Side-chain replacements in a nanobody designed against a Vibrio DUF4144 family protein

Target, a DUF4144 family protein from Vibrio (possibly one domain of it): MKTINKIIWPAVIHLSGDDELISVADEDALTPLLDWRYTEQDRLMDADGRCFVLTPELGFANHSISVNEASELVQKHTFNEGQVCVTKIFFNTIKDAWRAI

Starting binder, a 124-residue nanobody (VHH): QVKLEESGGGSVQTGGSLRLTCAASGRTDSIKIMGWFRQAPGKEREFVSGIVAKSGRTGYADSVKGRFTISRDNAKNTVDLQMNSLKPEDTAIYYCAAKRSYDLYMTVETMDYWGQGTQVTVSS

Co-folded model of the target and the binder:
Amino acid sequence: MKTINKIIWPAVIHLSGDDELISVADEDALTPLLDWRYTEQDRLMDADGRCFVLTPELGFANHSISVNEASELVQKHTFNEGQVCVTKIFFNTIKDAWRAI
Amino acid sequence: QVKLEESGGGSVQTGGSLRLTCAASGRTDSIKIMGWFRQAPGKEREFVSGIVAKSGRTGYADSVKGRFTISRDNAKNTVDLQMNSLKPEDTAIYYCAAKRSYDLYMTVETMDYWGQGTQVTVSS
Repeated sequence: MKTINKIIWPAVIHLSGDDELISVADEDALTPLLDWRYTEQDRLMDADGRCFVLTPELGFANHSISVNEASELVQKHTFNEGQVCVTKIFFNTIKDAWRAI
Repeated sequence: QVKLEESGGGSVQTGGSLRLTCAASGRTDSIKIMGWFRQAPGKEREFVSGIVAKSGRTGYADSVKGRFTISRDNAKNTVDLQMNSLKPEDTAIYYCAAKRSYDLYMTVETMDYWGQGTQVTVSS
């Protein structure tokens, strides 16, 4: 892995056009997922909300998400897995949001 | 229940090609990802290739990238593995596998359904 910035774990993978998130606990968990082919719109999002392109270089995508955006992503993921929640889900940190996945 | 049946195994010389087919039957509407694993003598079963049913996204183990191609026919519920430039190291029992969850972790422990396997032998 040749990133300039160290990825802060845990992270998630968000496939463009999909509501399901893929949990990535650490670098060892990421390694087998790099066997898959990704598009330029797919993202790895770390515990600080920094977005990376899913290439072997894991280049920073010059974008970071907010905790509110992370909370919305978790809400959509939970809905897609059939876990219906009548209360909107909020997290205090992005790390806490990813841990709920 | 889902049943997976492999076909197309056999013996070839180094540099040869084989095409494996996996036919899925039963309640196949729940399958999210299909793929191939292999087990060489004395080794653990390992991931070879996978394909996501909905999107057609593919993945390959490093050892087979550029030589193997996975493809799917949704109408027939079949998945093919085209294996080119075969090496003696590719000798193994090849297993079709499928899972109902939509995550990309392809391990023996994450797969829900398995075929019985088909032998591929590559002679030097």

The site on the target combines a nonpolar patch (Leu15, Ile22, Leu33, Trp36 and Tyr38) with the acidic loop residues Asp18, Glu20 and Asp42. The starting binder meets it mainly through its CDR2 and CDR3 loops. Residues are numbered sequentially along each chain, not by an antibody scheme. All structures and effects described here come from computation, not from experiment.

1. With G50N and R57E in CDR2 and Y102N in CDR3, the variant is expected to be a much weaker binder than the starting design. It has no reliable modelled pose. Binder Gly50 originally lies close to target Trp36, Arg57 forms a salt bridge with target Asp42, and Tyr102 rests against target Asp18 and Glu20. Glutamate at 57 could repel Asp42, but the three replacements cannot be judged separately.

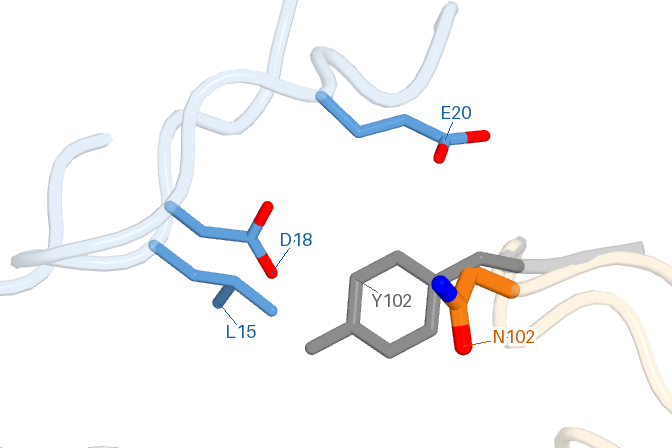
Y102N near target Leu15, Asp18 and Glu20, with the variant laid onto the earlier pose (old side chain gray, new one orange, target residues blue). Here and below, any dashes link polar atoms that lie close in one sampled model; a bond that most other predictions lack is treated as absent in the text.

2. L104I, in CDR3, is expected to give a much weaker binder than the starting design. Binder Leu104 nestles among target Ile22, Trp36 and Tyr38 and makes a backbone hydrogen bond to Trp36, whereas the isoleucine variant cannot be placed with confidence. The two side chains are isomers, so shape probably matters here: isoleucine branches closer to the backbone.

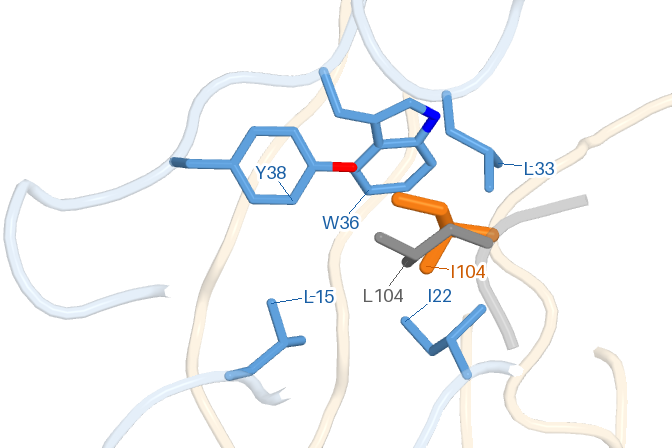
L104I among target Leu15, Ile22, Leu33, Trp36 and Tyr38.

3. L104F is also expected to make a far weaker binder than the starting design. No dependable pose emerges. Phenylalanine keeps the position nonpolar, but its rigid ring may be too bulky for the space that leucine fills between target Ile22, Trp36 and Tyr38.

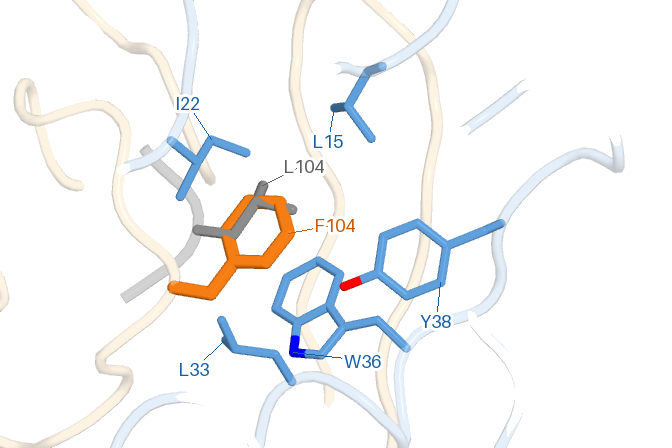
L104F among target Leu15, Ile22, Leu33, Trp36 and Tyr38.

4. Combining R57Y, Y102W and Y105D yields what is expected to be a much weaker binder, so the starting design remains the current lead. The binding arrangement becomes uncertain. Binder position 57 loses the charge that pairs with target Asp42, position 102 gains a larger ring, and an acid takes the place of CDR3 Tyr105, which lies against target Ala29 and Leu33. Any of these could contribute.

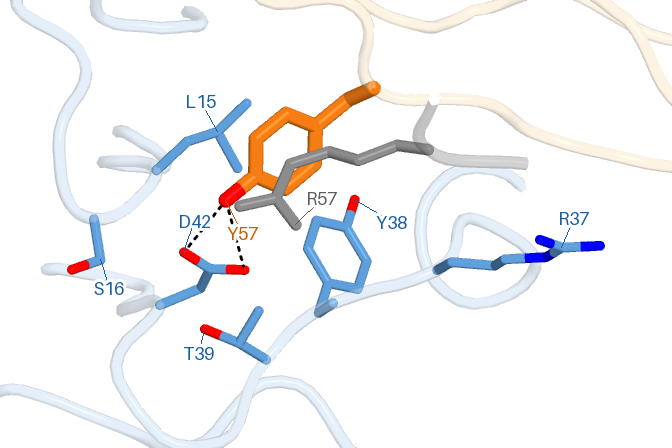
R57Y near target Leu15, Ser16, Arg37, Tyr38, Thr39 and Asp42.

5. The Y102L variant is expected to be a stronger binder and becomes the current lead. Binder Tyr102 hydrogen-bonds to target Asp18 and lies against Asp18 and Glu20. Leucine gives up that bond, stays against Glu20 and reaches target Ile22. Extending the nonpolar contact appears to be worth more than a hydrogen bond for which water can compete.

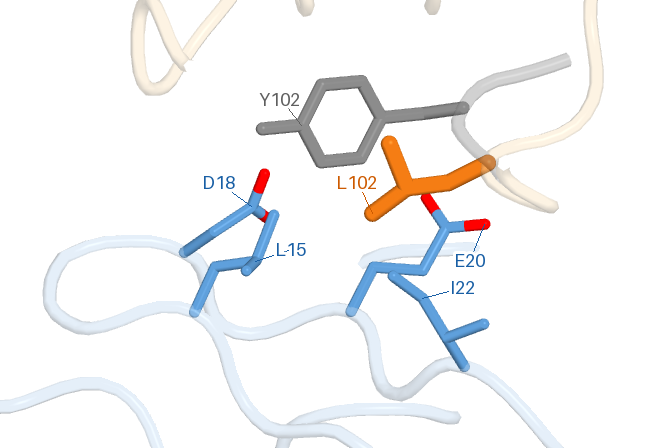
Y102L beside target Leu15, Asp18, Glu20 and Ile22.

6. With K32R, V52R and Y105N, the design is expected to be a far weaker binder than the current lead. Its position on the target is unresolved. In the lead, CDR1 Lys32 forms a salt bridge with target Glu20, CDR2 Val52 contacts target Leu15 and Trp36, and binder Tyr105 lies against target Pro32 and Leu33. Forcing a long, charged arginine into the nonpolar setting of position 52 is a plausible cause, although it is not tested alone.

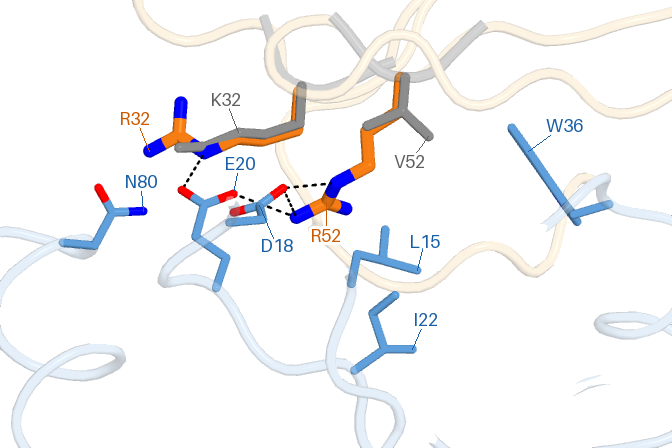
V52R and K32R with target Leu15, Asp18, Glu20, Ile22, Trp36 and Asn80.

7. T58I, in CDR2, is expected to leave binding about the same and is not carried forward. Threonine and isoleucine both make a backbone-to-backbone hydrogen bond with target Arg37. That bond involves no side-chain atoms, which probably explains why the threonine hydroxyl is dispensable.

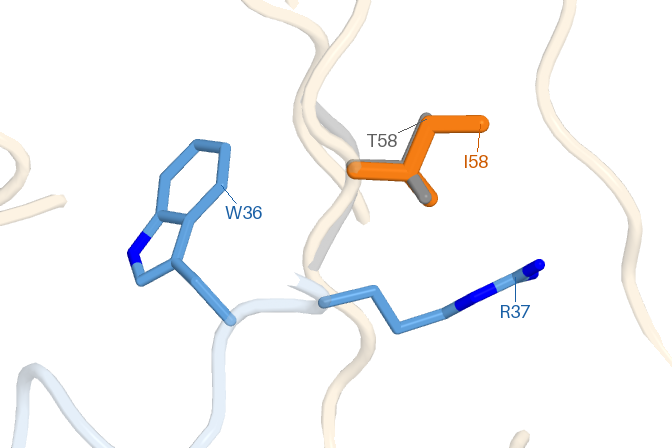
T58I beside target Trp36 and Arg37.

8. The I51F variant is expected to be about as strong a binder as the current lead, which is retained. This CDR2 residue only grazes target Trp36, before and after the replacement, so the larger ring seems to add nothing useful to the interface.

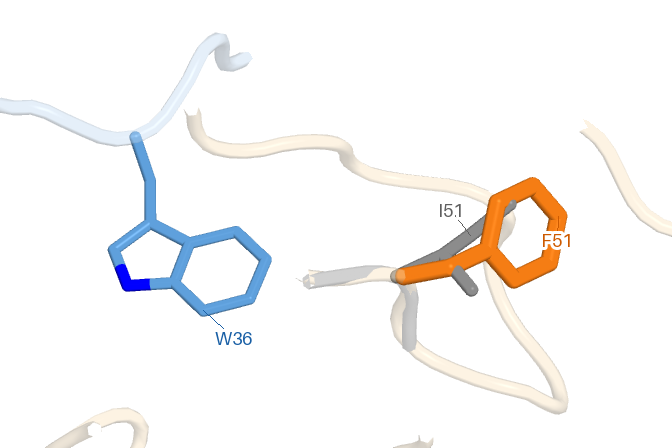
I51F near target Trp36.

9. I33W, in CDR1, is expected to produce a much weaker binder. In the current lead, binder Ile33 makes only light contact with target Trp36, and with tryptophan there the complex cannot be modelled reliably. Light contact need not mean spare room, and the large ring may crowd the target or the neighbouring binder loops.

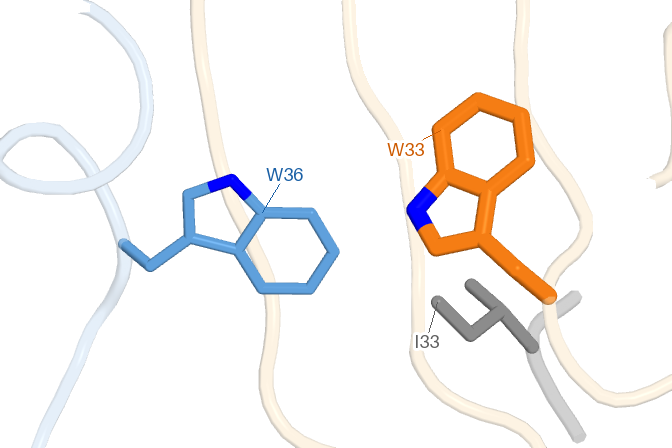
I33W near target Trp36.

10. With L102T, the design is expected to be a weaker binder than the current lead. Binder Thr102 hydrogen-bonds to target Asp18 and Glu20 but loses leucine's contact with target Ile22. Elsewhere, binder Tyr60 and Tyr105 gain hydrogen bonds to the target backbone, while the salt bridge from binder Lys32 to target Glu20 disappears, as do the contacts of binder Lys54 with target Asp18 and binder Arg57 with target Thr39. The new polar bonds apparently do not repay these losses.

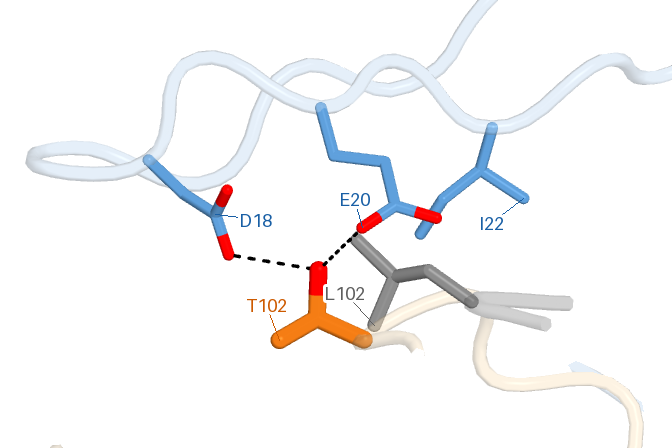
L102T beside target Asp18, Glu20 and Ile22.

11. R57N is expected to give a stronger binder, and this variant, which keeps Leu102, becomes the current lead. Binder Arg57 lies along target Tyr38 and Thr39, hydrogen-bonds to Thr39 and the Ser16 backbone, and pairs with Asp42. Asparagine instead contacts target Leu15 and hydrogen-bonds to Asp42 and the Arg37 backbone, while binder Ser55 also settles against Leu15. A neutral donor can therefore stand in for the salt bridge, though the contacts do not clearly explain the gain.

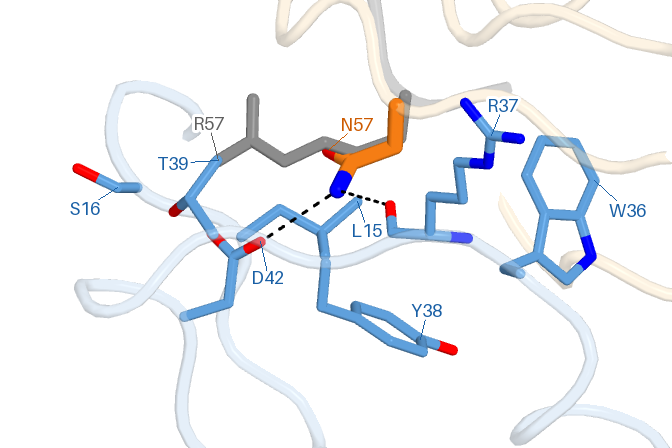
R57N among target Leu15, Ser16, Trp36, Arg37, Tyr38, Thr39 and Asp42.

12. The I33F variant is expected to be a weaker binder than the current lead. Phenylalanine makes fuller contact with target Trp36 than isoleucine does, so the contacts alone do not account for the loss. Together with I33W, the result suggests that aromatic bulk fits poorly at this binder position, with the larger ring costing more.

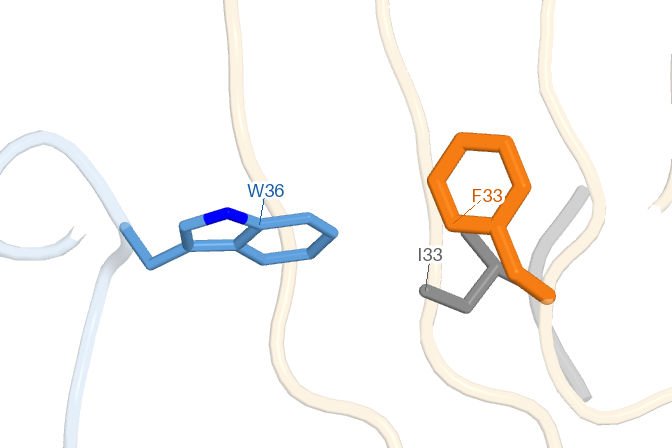
I33F near target Trp36.

13. Together, S55T, N57R and Y105I are expected to make a stronger binder, and all three enter the current lead. Binder Thr55 brushes the target loop from Leu15 to Asp18, where serine rested against Leu15. The restored Arg57 regains its contacts with target Ser16, Tyr38 and Thr39 and its salt bridge to Asp42. Binder Ile105 only skims target Leu33, giving up tyrosine's contact with target Pro32 and its hydrogen bond to the Ala29 backbone. No single replacement can be credited. However, this design differs from the lead of variant 5 only by S55T and Y105I, so that pair appears helpful alongside Arg57, for reasons the contacts leave unclear.

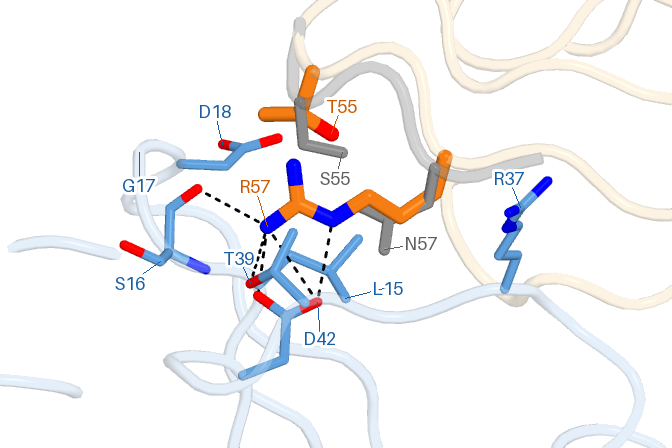
N57R and S55T with target Leu15, Ser16, Gly17, Asp18, Arg37, Thr39 and Asp42.

14. L102P is expected to result in a far weaker binder than the current lead. Proline loses the contact with target Ile22 and scarcely reaches Glu20. As with threonine here, binder Lys32 and Lys54 lose their contacts with target Glu20 and Asp18, respectively. Binder Arg57 shifts from the backbone of target Ser16 toward Leu15 and Arg37, and binder Ile33 moves against target Trp36. Proline's short reach and constrained backbone probably unsettle the fit beyond its own position.

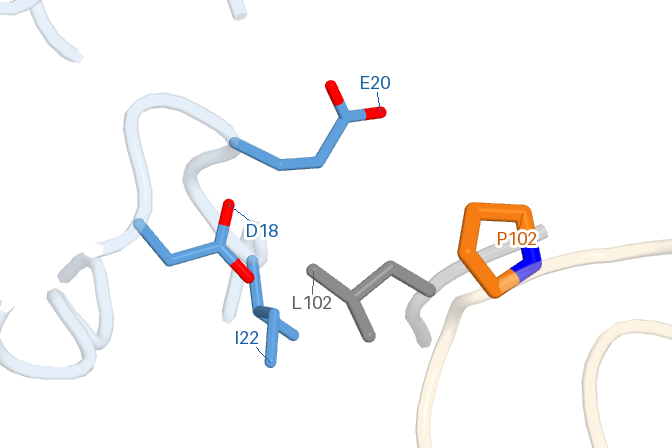
L102P beside target Asp18, Glu20 and Ile22.

15. With T55S, R57W and T58V, all in CDR2, the variant is expected to be a much weaker binder than the current lead. No trustworthy pose is found. Serine at binder position 55 appears in earlier leads, and position 58 tolerates isoleucine, so suspicion falls on the tryptophan, which cannot form arginine's salt bridge to target Asp42 and may be too bulky. The combination does not establish this.

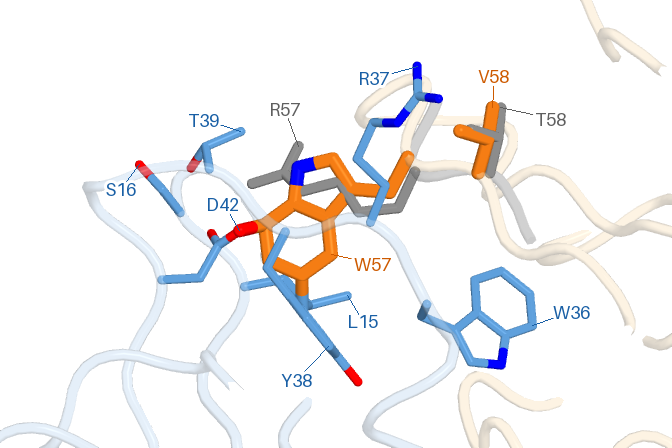
R57W and T58V with target Leu15, Ser16, Trp36, Arg37, Tyr38, Thr39 and Asp42.

16. The L104V variant is expected to be a far weaker binder than the current lead. It too lacks a credible pose. Valine is shorter than leucine and, like isoleucine, branches next to the backbone, so it probably cannot fill the space between target Ile22, Trp36 and Tyr38. With smaller, equal-sized and larger side chains all disfavoured, this position appears to select for leucine's shape.

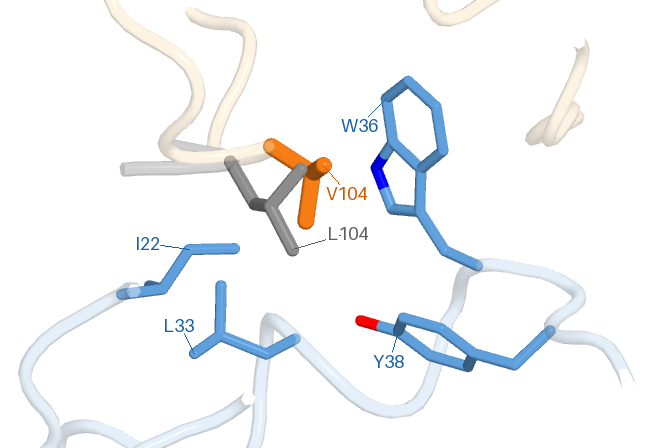
L104V among target Ile22, Leu33, Trp36 and Tyr38.

The best design overall is variant 13, which differs from the start by S55T, Y102L and Y105I. It is expected to be a much stronger binder than the starting design, and its interface is modelled with confidence.

Final sequence: QVKLEESGGGSVQTGGSLRLTCAASGRTDSIKIMGWFRQAPGKEREFVSGIVAKTGRTGYADSVKGRFTISRDNAKNTVDLQMNSLKPEDTAIYYCAAKRSLDLIMTVETMDYWGQGTQVTVSS

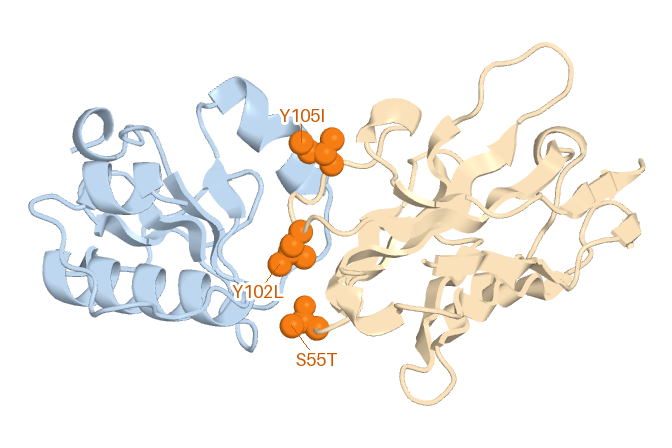
The whole final complex, with the target pale blue, the binder pale orange and the side chains that differ from the start as orange spheres.

The predictions favour a binder that fits closely over the target's nonpolar patch. Binder Leu104 sits among target Ile22, Trp36 and Tyr38, with binder Val52 and Met106 also covering Trp36. Position 102 does best with leucine, a nonpolar side chain long enough to reach target Ile22.

Around this core, the favoured design meets the target's acids with binder Lys32 at Glu20, Lys54 at Asp18 and Arg57 at Asp42. Asparagine also serves at position 57, which suggests a need for a suitably placed hydrogen-bond donor more than for charge itself. Binder position 58 holds target Arg37 through its backbone and accepts threonine or isoleucine, while Thr55 and Ile105 are supported only as a pair.

The predictions argue against isoleucine, valine or phenylalanine at binder position 104, aromatic rings at 33, and threonine or proline at 102. Acidic or aromatic residues at 57, arginine at 52, and aspartate or asparagine at 105 also warrant caution, although these appear only in combination with other replacements.